# Side-chain swaps in a minibinder for a bacterial HEPN domain protein

An arginine near the start of a helix, flanked by a tyrosine and a serine, was the landmark of this site on the target, a bacterial RiboL-PSP-HEPN domain-containing protein.

Target sequence: MQVAVDLRAHLDKITDVETRHFVEEAIKCHEAELYRSAIVMAWLGAMDVLHKYVHSHHLSAFNTEAKRVDGRWKTAKTSDDFGRMGEADFLNRIAAISVIGKNAKEELQKALGLRNGCGHPNSLKVSANKSAAHIETLLQNFFERFA

Starting minibinder, 64 residues: MSRIERAIFEFIDILLSGLYRHRRRPSRRDRRLYRRVRRSGLFPRSLRLMRRFGIDLDVSAFER

All structures here were modeled, so every effect on binding is a prediction, not a measurement. A script chose the swaps, which always refer to binder positions, and each mutant was built on and compared with the best design so far.

## Met1Tyr/Ile12Thr

Met1Tyr/Ile12Thr came out behind in the prediction. It put an aromatic ring at the binder's N-terminus and a smaller, polar side chain in its first helix. Neither the starting design nor the mutant could be placed reliably on the target, so contacts could not explain the difference.

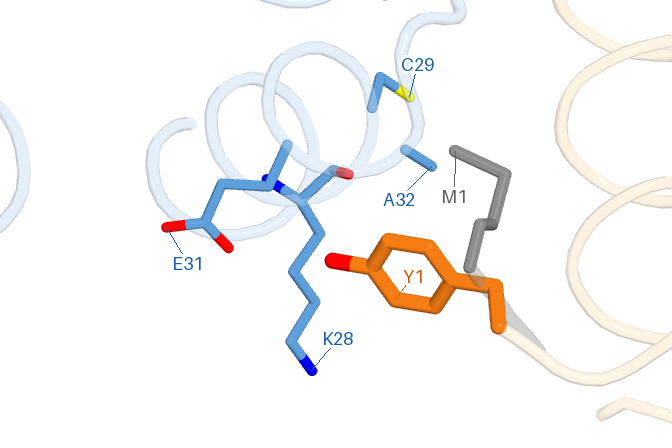
Met1Tyr, with the old binder laid onto the new pose, showing the old side chain in gray, the new in orange and target Lys28, Cys29, Glu31 and Ala32 in blue. Only one of the repeated predictions is pictured each time, with dashes for its possible hydrogen bonds; some don't hold up in repeat predictions, and the text doesn't count them.

## Leu16Pro/Phe53Leu

Leu16Pro/Phe53Leu was a poorer predicted binder than the start, and its placement was just as uncertain. Proline lacks the backbone NH that a helix uses for hydrogen bonding and may have disturbed the first helix, but the third helix lost an aromatic ring at the same time.

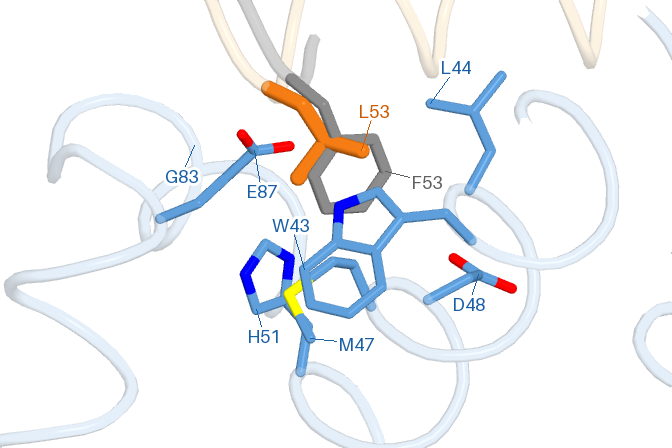
Phe53Leu with target residues including Leu44, Met47, Asp48 and His51.

## Asp13Glu/Arg21Lys

Predicted affinity increased with Asp13Glu/Arg21Lys, and the binder now took up a well-defined position. Glu13 lay against target Leu34 and Arg36 and hydrogen-bonded to the backbone of target Tyr35, Arg36 and Ser37. Both its side chain and its backbone made further hydrogen bonds with Ser37.

The first turn of a helix exposes NH groups that suit a carboxylate, and glutamate's extra methylene may have provided the reach that aspartate lacked. Lys21, in a binder loop, had no lasting partner on the target, although the swaps were never tested apart. Both were carried forward.

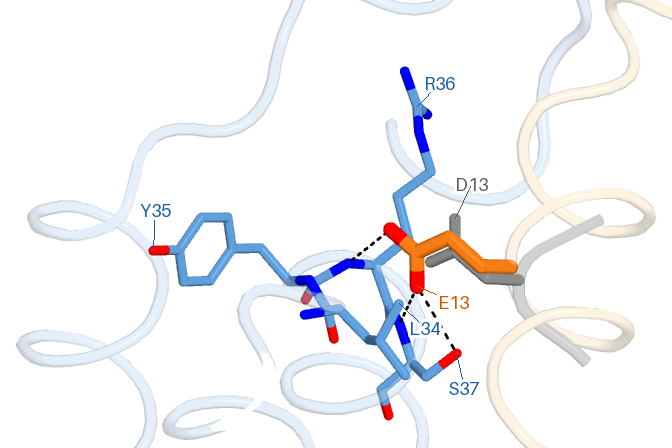
Asp13Glu beside target Leu34, Tyr35, Arg36 and Ser37.

## Phe9Thr

Phe9Thr was computed to be strongly unfavorable. In the first helix, Phe9 had rested against target Glu25, Cys29 and Met41 while its backbone hydrogen-bonded to target Ser37. With threonine, the binder no longer docked convincingly. That short, polar side chain probably could not fill the space left by the ring.

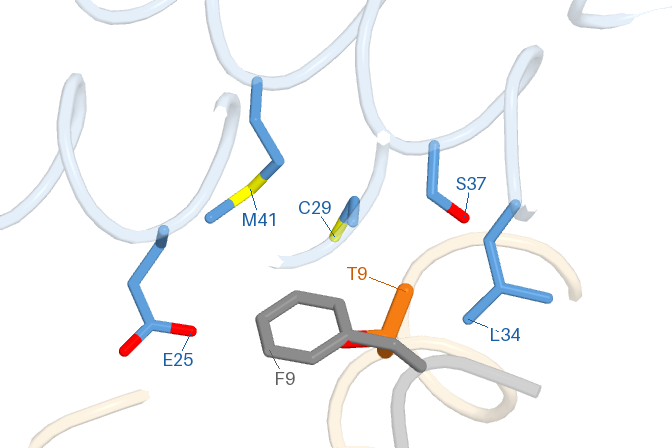
Phe9Thr among target Glu25, Cys29, Leu34, Ser37 and Met41.

## Leu16Phe

Leu16Phe fell far behind in the prediction. Leu16, further along the first helix, had nestled against target Arg36 and Val40, whereas the mutant had no dependable binding mode. Both side chains are hydrophobic, so the likely difficulty was the size and flat shape of the ring.

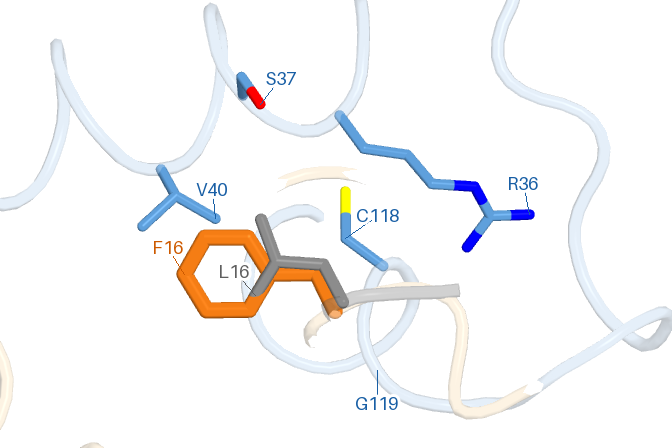
Leu16Phe near target Arg36, Ser37, Val40, Cys118 and Gly119.

## Ser17Tyr

With Ser17Tyr, predicted affinity decreased sharply. Ser17 had touched target Arg36 from the end of the first helix, and the complex became poorly defined once it was replaced. Tyrosine can stack well on arginine, but there may have been too little room here.

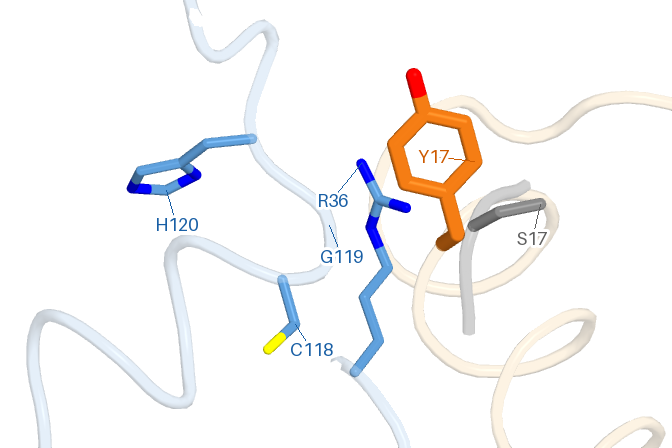
Ser17Tyr with target Arg36, Cys118, Gly119 and His120.

## Glu5Tyr/Phe53Glu

Glu5Tyr/Phe53Glu was predicted to be harmful. Glu5 had sat near the like-charged target Glu25, while Tyr5 hydrogen-bonded to target Glu18 and leaned on Phe22. Phe53 had covered target Leu44, Met47, Asp48 and His51. Glu53 instead met target Glu87 and Leu112, hydrogen-bonding to the backbone of Glu87 and Ala88 but bringing negative charges together.

The whole binder shifted. Its Phe9 and Leu16 gained contacts, but Met1 left target Lys28 and Cys29, and Glu13 lost its bond to target Tyr35. Removing the ring at 53 may have outweighed any gain at 5.

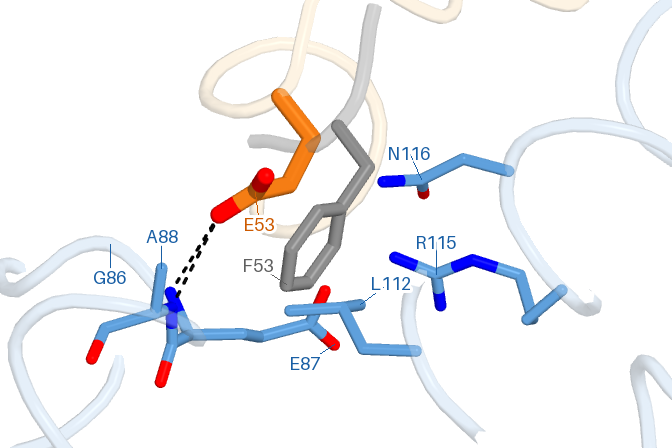
Phe53Glu, with the old binder laid onto the new pose, near target Glu87, Ala88 and Leu112.

## Glu13Ile

Glu13Ile made a much poorer predicted binder, with no clear seat on the target. Isoleucine's hydrocarbon side chain cannot accept the hydrogen bonds that Glu13 had formed with target Tyr35, Arg36 and Ser37. This single swap supported the idea that the carboxylate served as an anchor.

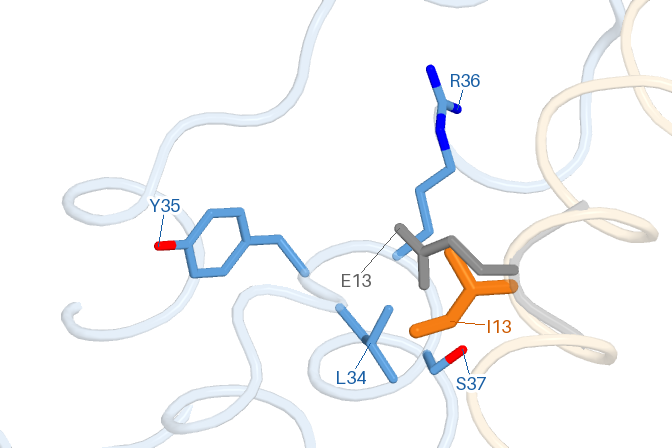
Glu13Ile, with the mutant laid onto the earlier design's pose, beside target Leu34, Tyr35, Arg36 and Ser37.

## Leu16Arg/Met50Ser

The Leu16Arg/Met50Ser mutant came out far behind in the prediction and could not be positioned with confidence. Arginine brought a positive charge where leucine had met target Arg36 and Val40, plausibly causing crowding or repulsion. Met50 had only grazed target Val40, Met41 and Leu44, though shortening it may also have mattered.

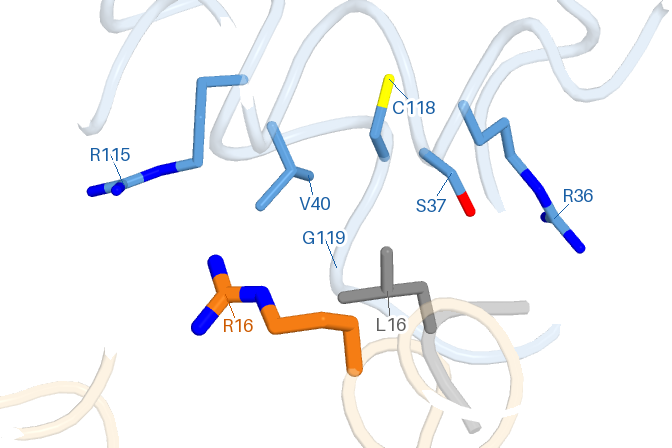
Leu16Arg with target residues including Arg36, Val40 and Arg115.

## Ser17Trp

Ser17Trp was predicted to be very harmful. Where serine had fitted against target Arg36, the large indole left the docking unresolved. As with tyrosine, the result suggested a tight space at this end of the helix.

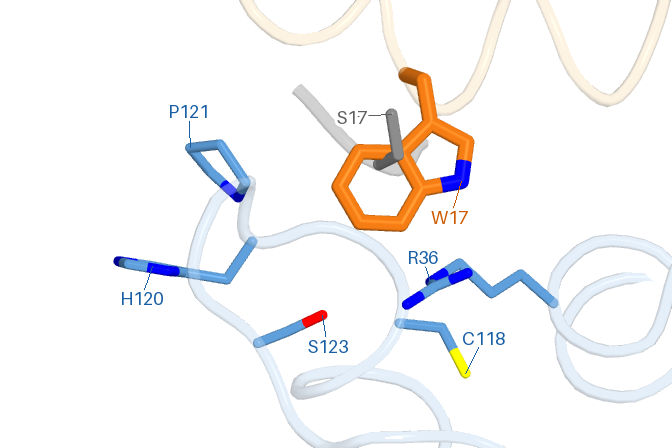
Ser17Trp near target Arg36, Cys118, His120, Pro121 and Ser123.

## Leu19His/Leu49Met

Leu19His/Leu49Met left predicted affinity about unchanged. Loop residue Leu19 had made no consistent contact, and histidine only brushed target Pro121. In the third helix, Met49 kept leucine's contact with target Phe22 but not with Leu44. Both positions seemed fairly tolerant, though neither swap was kept.

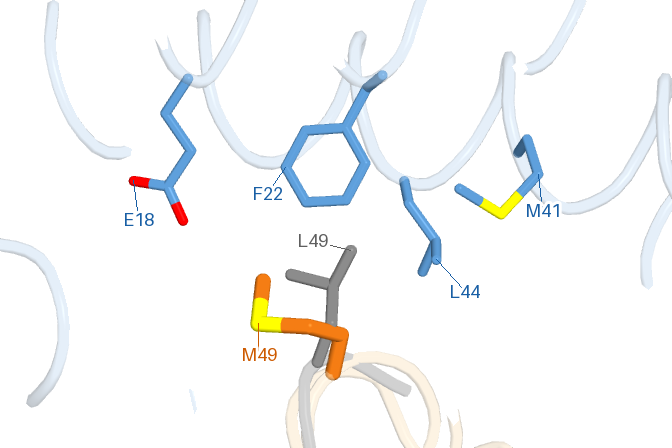
Leu49Met with target Glu18, Phe22, Met41 and Leu44.

## Ser17Glu/Gly18Val

Ser17Glu/Gly18Val was computed to be highly unfavorable. Ser17 had contacted target Arg36 and Gly18 had skimmed target Pro121, but the mutant gave no trustworthy complex. A charge complementary to the arginine was apparently not enough. Glutamate may have been too large, or valine may have restricted a loop that relied on glycine's flexibility.

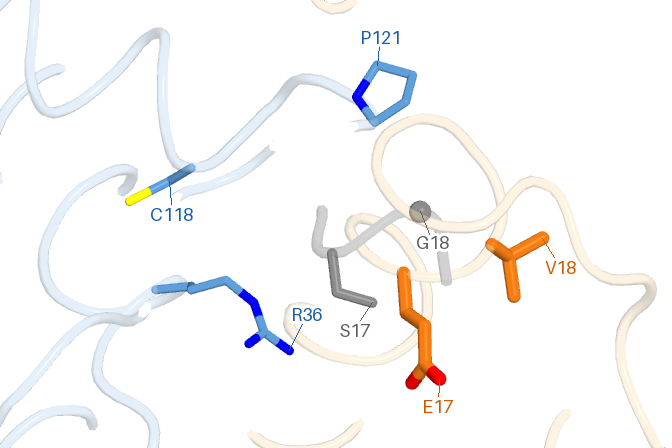
Ser17Glu/Gly18Val beside target Arg36, Cys118 and Pro121.

## Leu49Gln

Leu49Gln came out ahead in the prediction and became the best design so far. Leucine had lain against target Phe22 and Leu44, whereas glutamine held no persistent contact, so its own interactions did not explain the gain.

Nearby, binder Arg52 gained a salt bridge to target Glu18 and binder Phe53 reached target Phe22, although Glu13 lost the hydrogen bond from its backbone to target Ser37. Removing the leucine perhaps let its neighbors in the third helix settle more favorably.

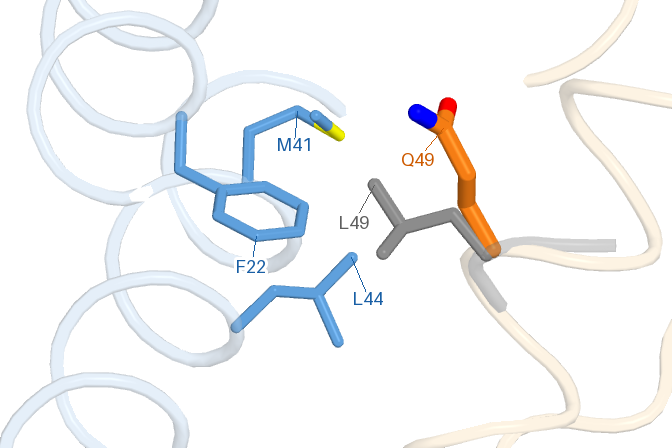
Leu49Gln with target Phe22, Met41 and Leu44.

## Arg38Ala/Phe53Arg

Predicted affinity decreased with Arg38Ala/Phe53Arg. Position 38, in the second helix, had no stable target contact before or after. Phe53 had spanned target Phe22, Leu44, Met47, Asp48 and His51, of which arginine retained only Leu44. Binder Arg52 also lost its salt bridges to target Glu18 and Asp48. A charged group on this largely hydrophobic patch was the likelier cause, though it was not tested alone.

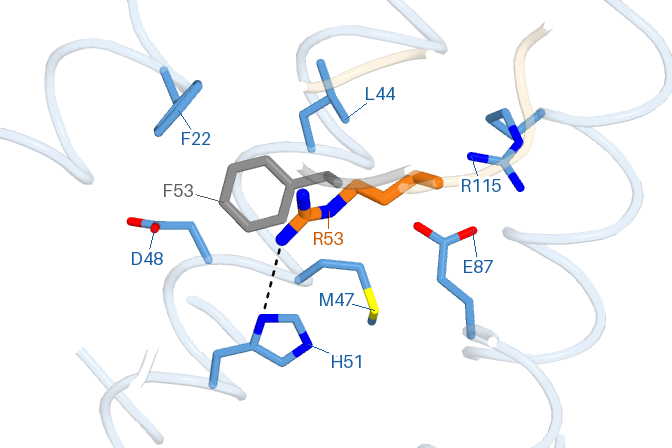
Phe53Arg among target residues including Phe22, Leu44, Met47, Asp48 and His51.

## Leu16Ala/Ser17Lys

Leu16Ala/Ser17Lys was a far poorer predicted binder and had no settled orientation on the target. Alanine removed most of the side chain that had met target Arg36 and Val40, while lysine put length and positive charge where serine had adjoined that same arginine. Either change could have been responsible.

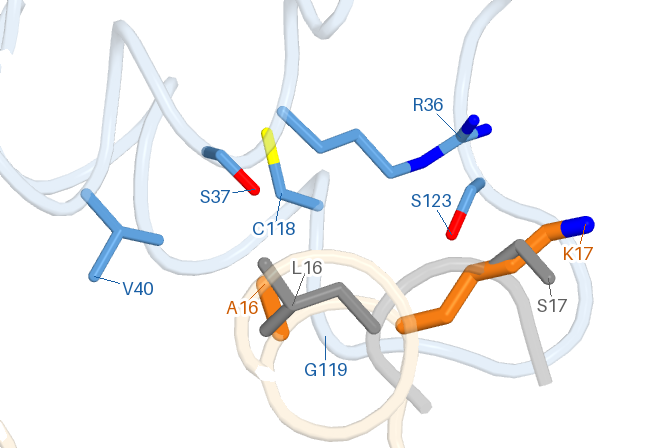
Leu16Ala/Ser17Lys near target residues including Arg36, Ser37, Val40 and Cys118.

## Arg52Asn

Arg52Asn was computed to be unfavorable. From the third helix, Arg52 had formed salt bridges with target Glu18, Asp48 and Asp80. Asparagine made only glancing contact with target Gly83, and binder Ser17 also lost touch with target Arg36. The acidic cluster appeared to prefer a long, positively charged partner.

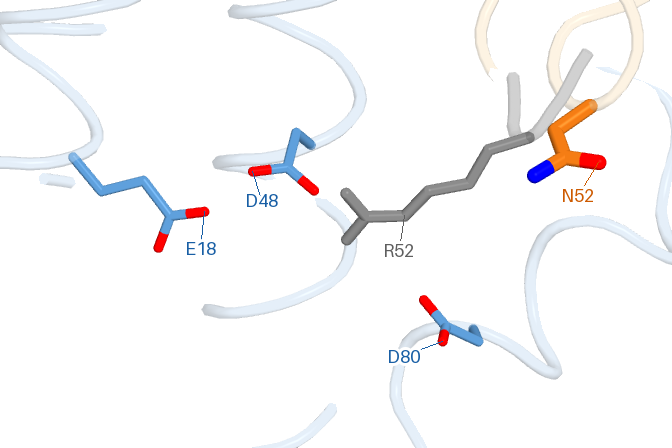
Arg52Asn with target Glu18, Asp48 and Asp80.

## Ser46Lys/Met50Leu

Ser46Lys/Met50Leu was predicted to be very helpful, and both third-helix swaps were kept. Ser46 had lacked a regular partner, but Lys46 formed a salt bridge with target Glu25. Leu50 sat against target Leu44, replacing methionine's faint contacts with Val40, Met41 and Leu44, while binder Ile55 lost its contact with Leu44.

Lysine may have offset the repulsion between binder Glu5 and target Glu25, and the less flexible leucine may have fitted more snugly. Their shares of the gain could not be separated.

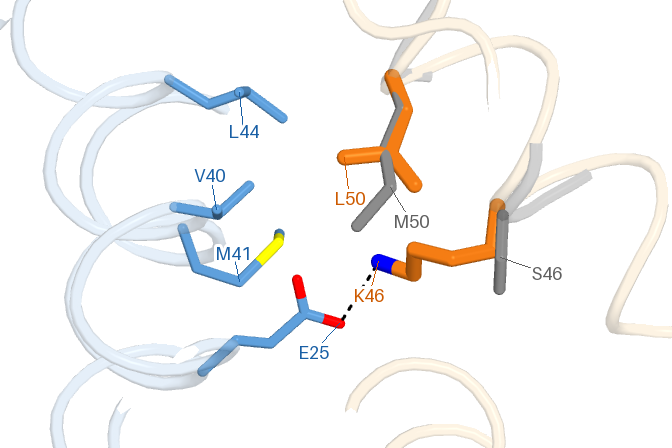
Ser46Lys/Met50Leu with target Glu25, Val40, Met41 and Leu44.

## The resulting design and the target's preferences

The best design overall was Asp13Glu/Arg21Lys/Ser46Lys/Leu49Gln/Met50Leu, a far better predicted binder than the start, with a confidently modeled interface.

Final sequence: MSRIERAIFEFIEILLSGLYKHRRRPSRRDRRLYRRVRRSGLFPRKLRQLRRFGIDLDVSAFER

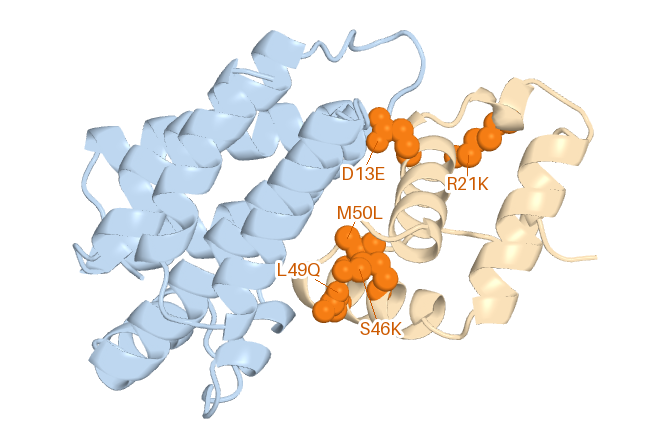
The whole final complex, with the target in pale blue, the binder in pale orange and the side chains that differ from the start as orange spheres.

On the binder's first helix, the predictions favored glutamate at 13 to bond with the target backbone from Tyr35 to Ser37, phenylalanine at 9 against target Cys29 and Met41, and leucine at 16 against target Arg36 and Val40. Position 17 did best as a small serine.

On the third helix, they favored positive side chains at 46 and 52, facing target Glu25 and the Glu18 and Asp80 pair respectively. These accompanied leucine at 50 on target Leu44 and an aromatic ring at 53 across target Phe22, Leu44, Met47 and His51, although 46, 50 and 53 were only changed in double mutants. At 49, glutamine was preferred to leucine, and it touched target Phe22 in the final model.

The predictions argued most strongly against losing the carboxylate at 13 or the ring at 9, and against adding bulk at 16 or 17. Replacing Arg52 with a short neutral side chain carried a smaller predicted cost, as did the mutants with a charge at 53.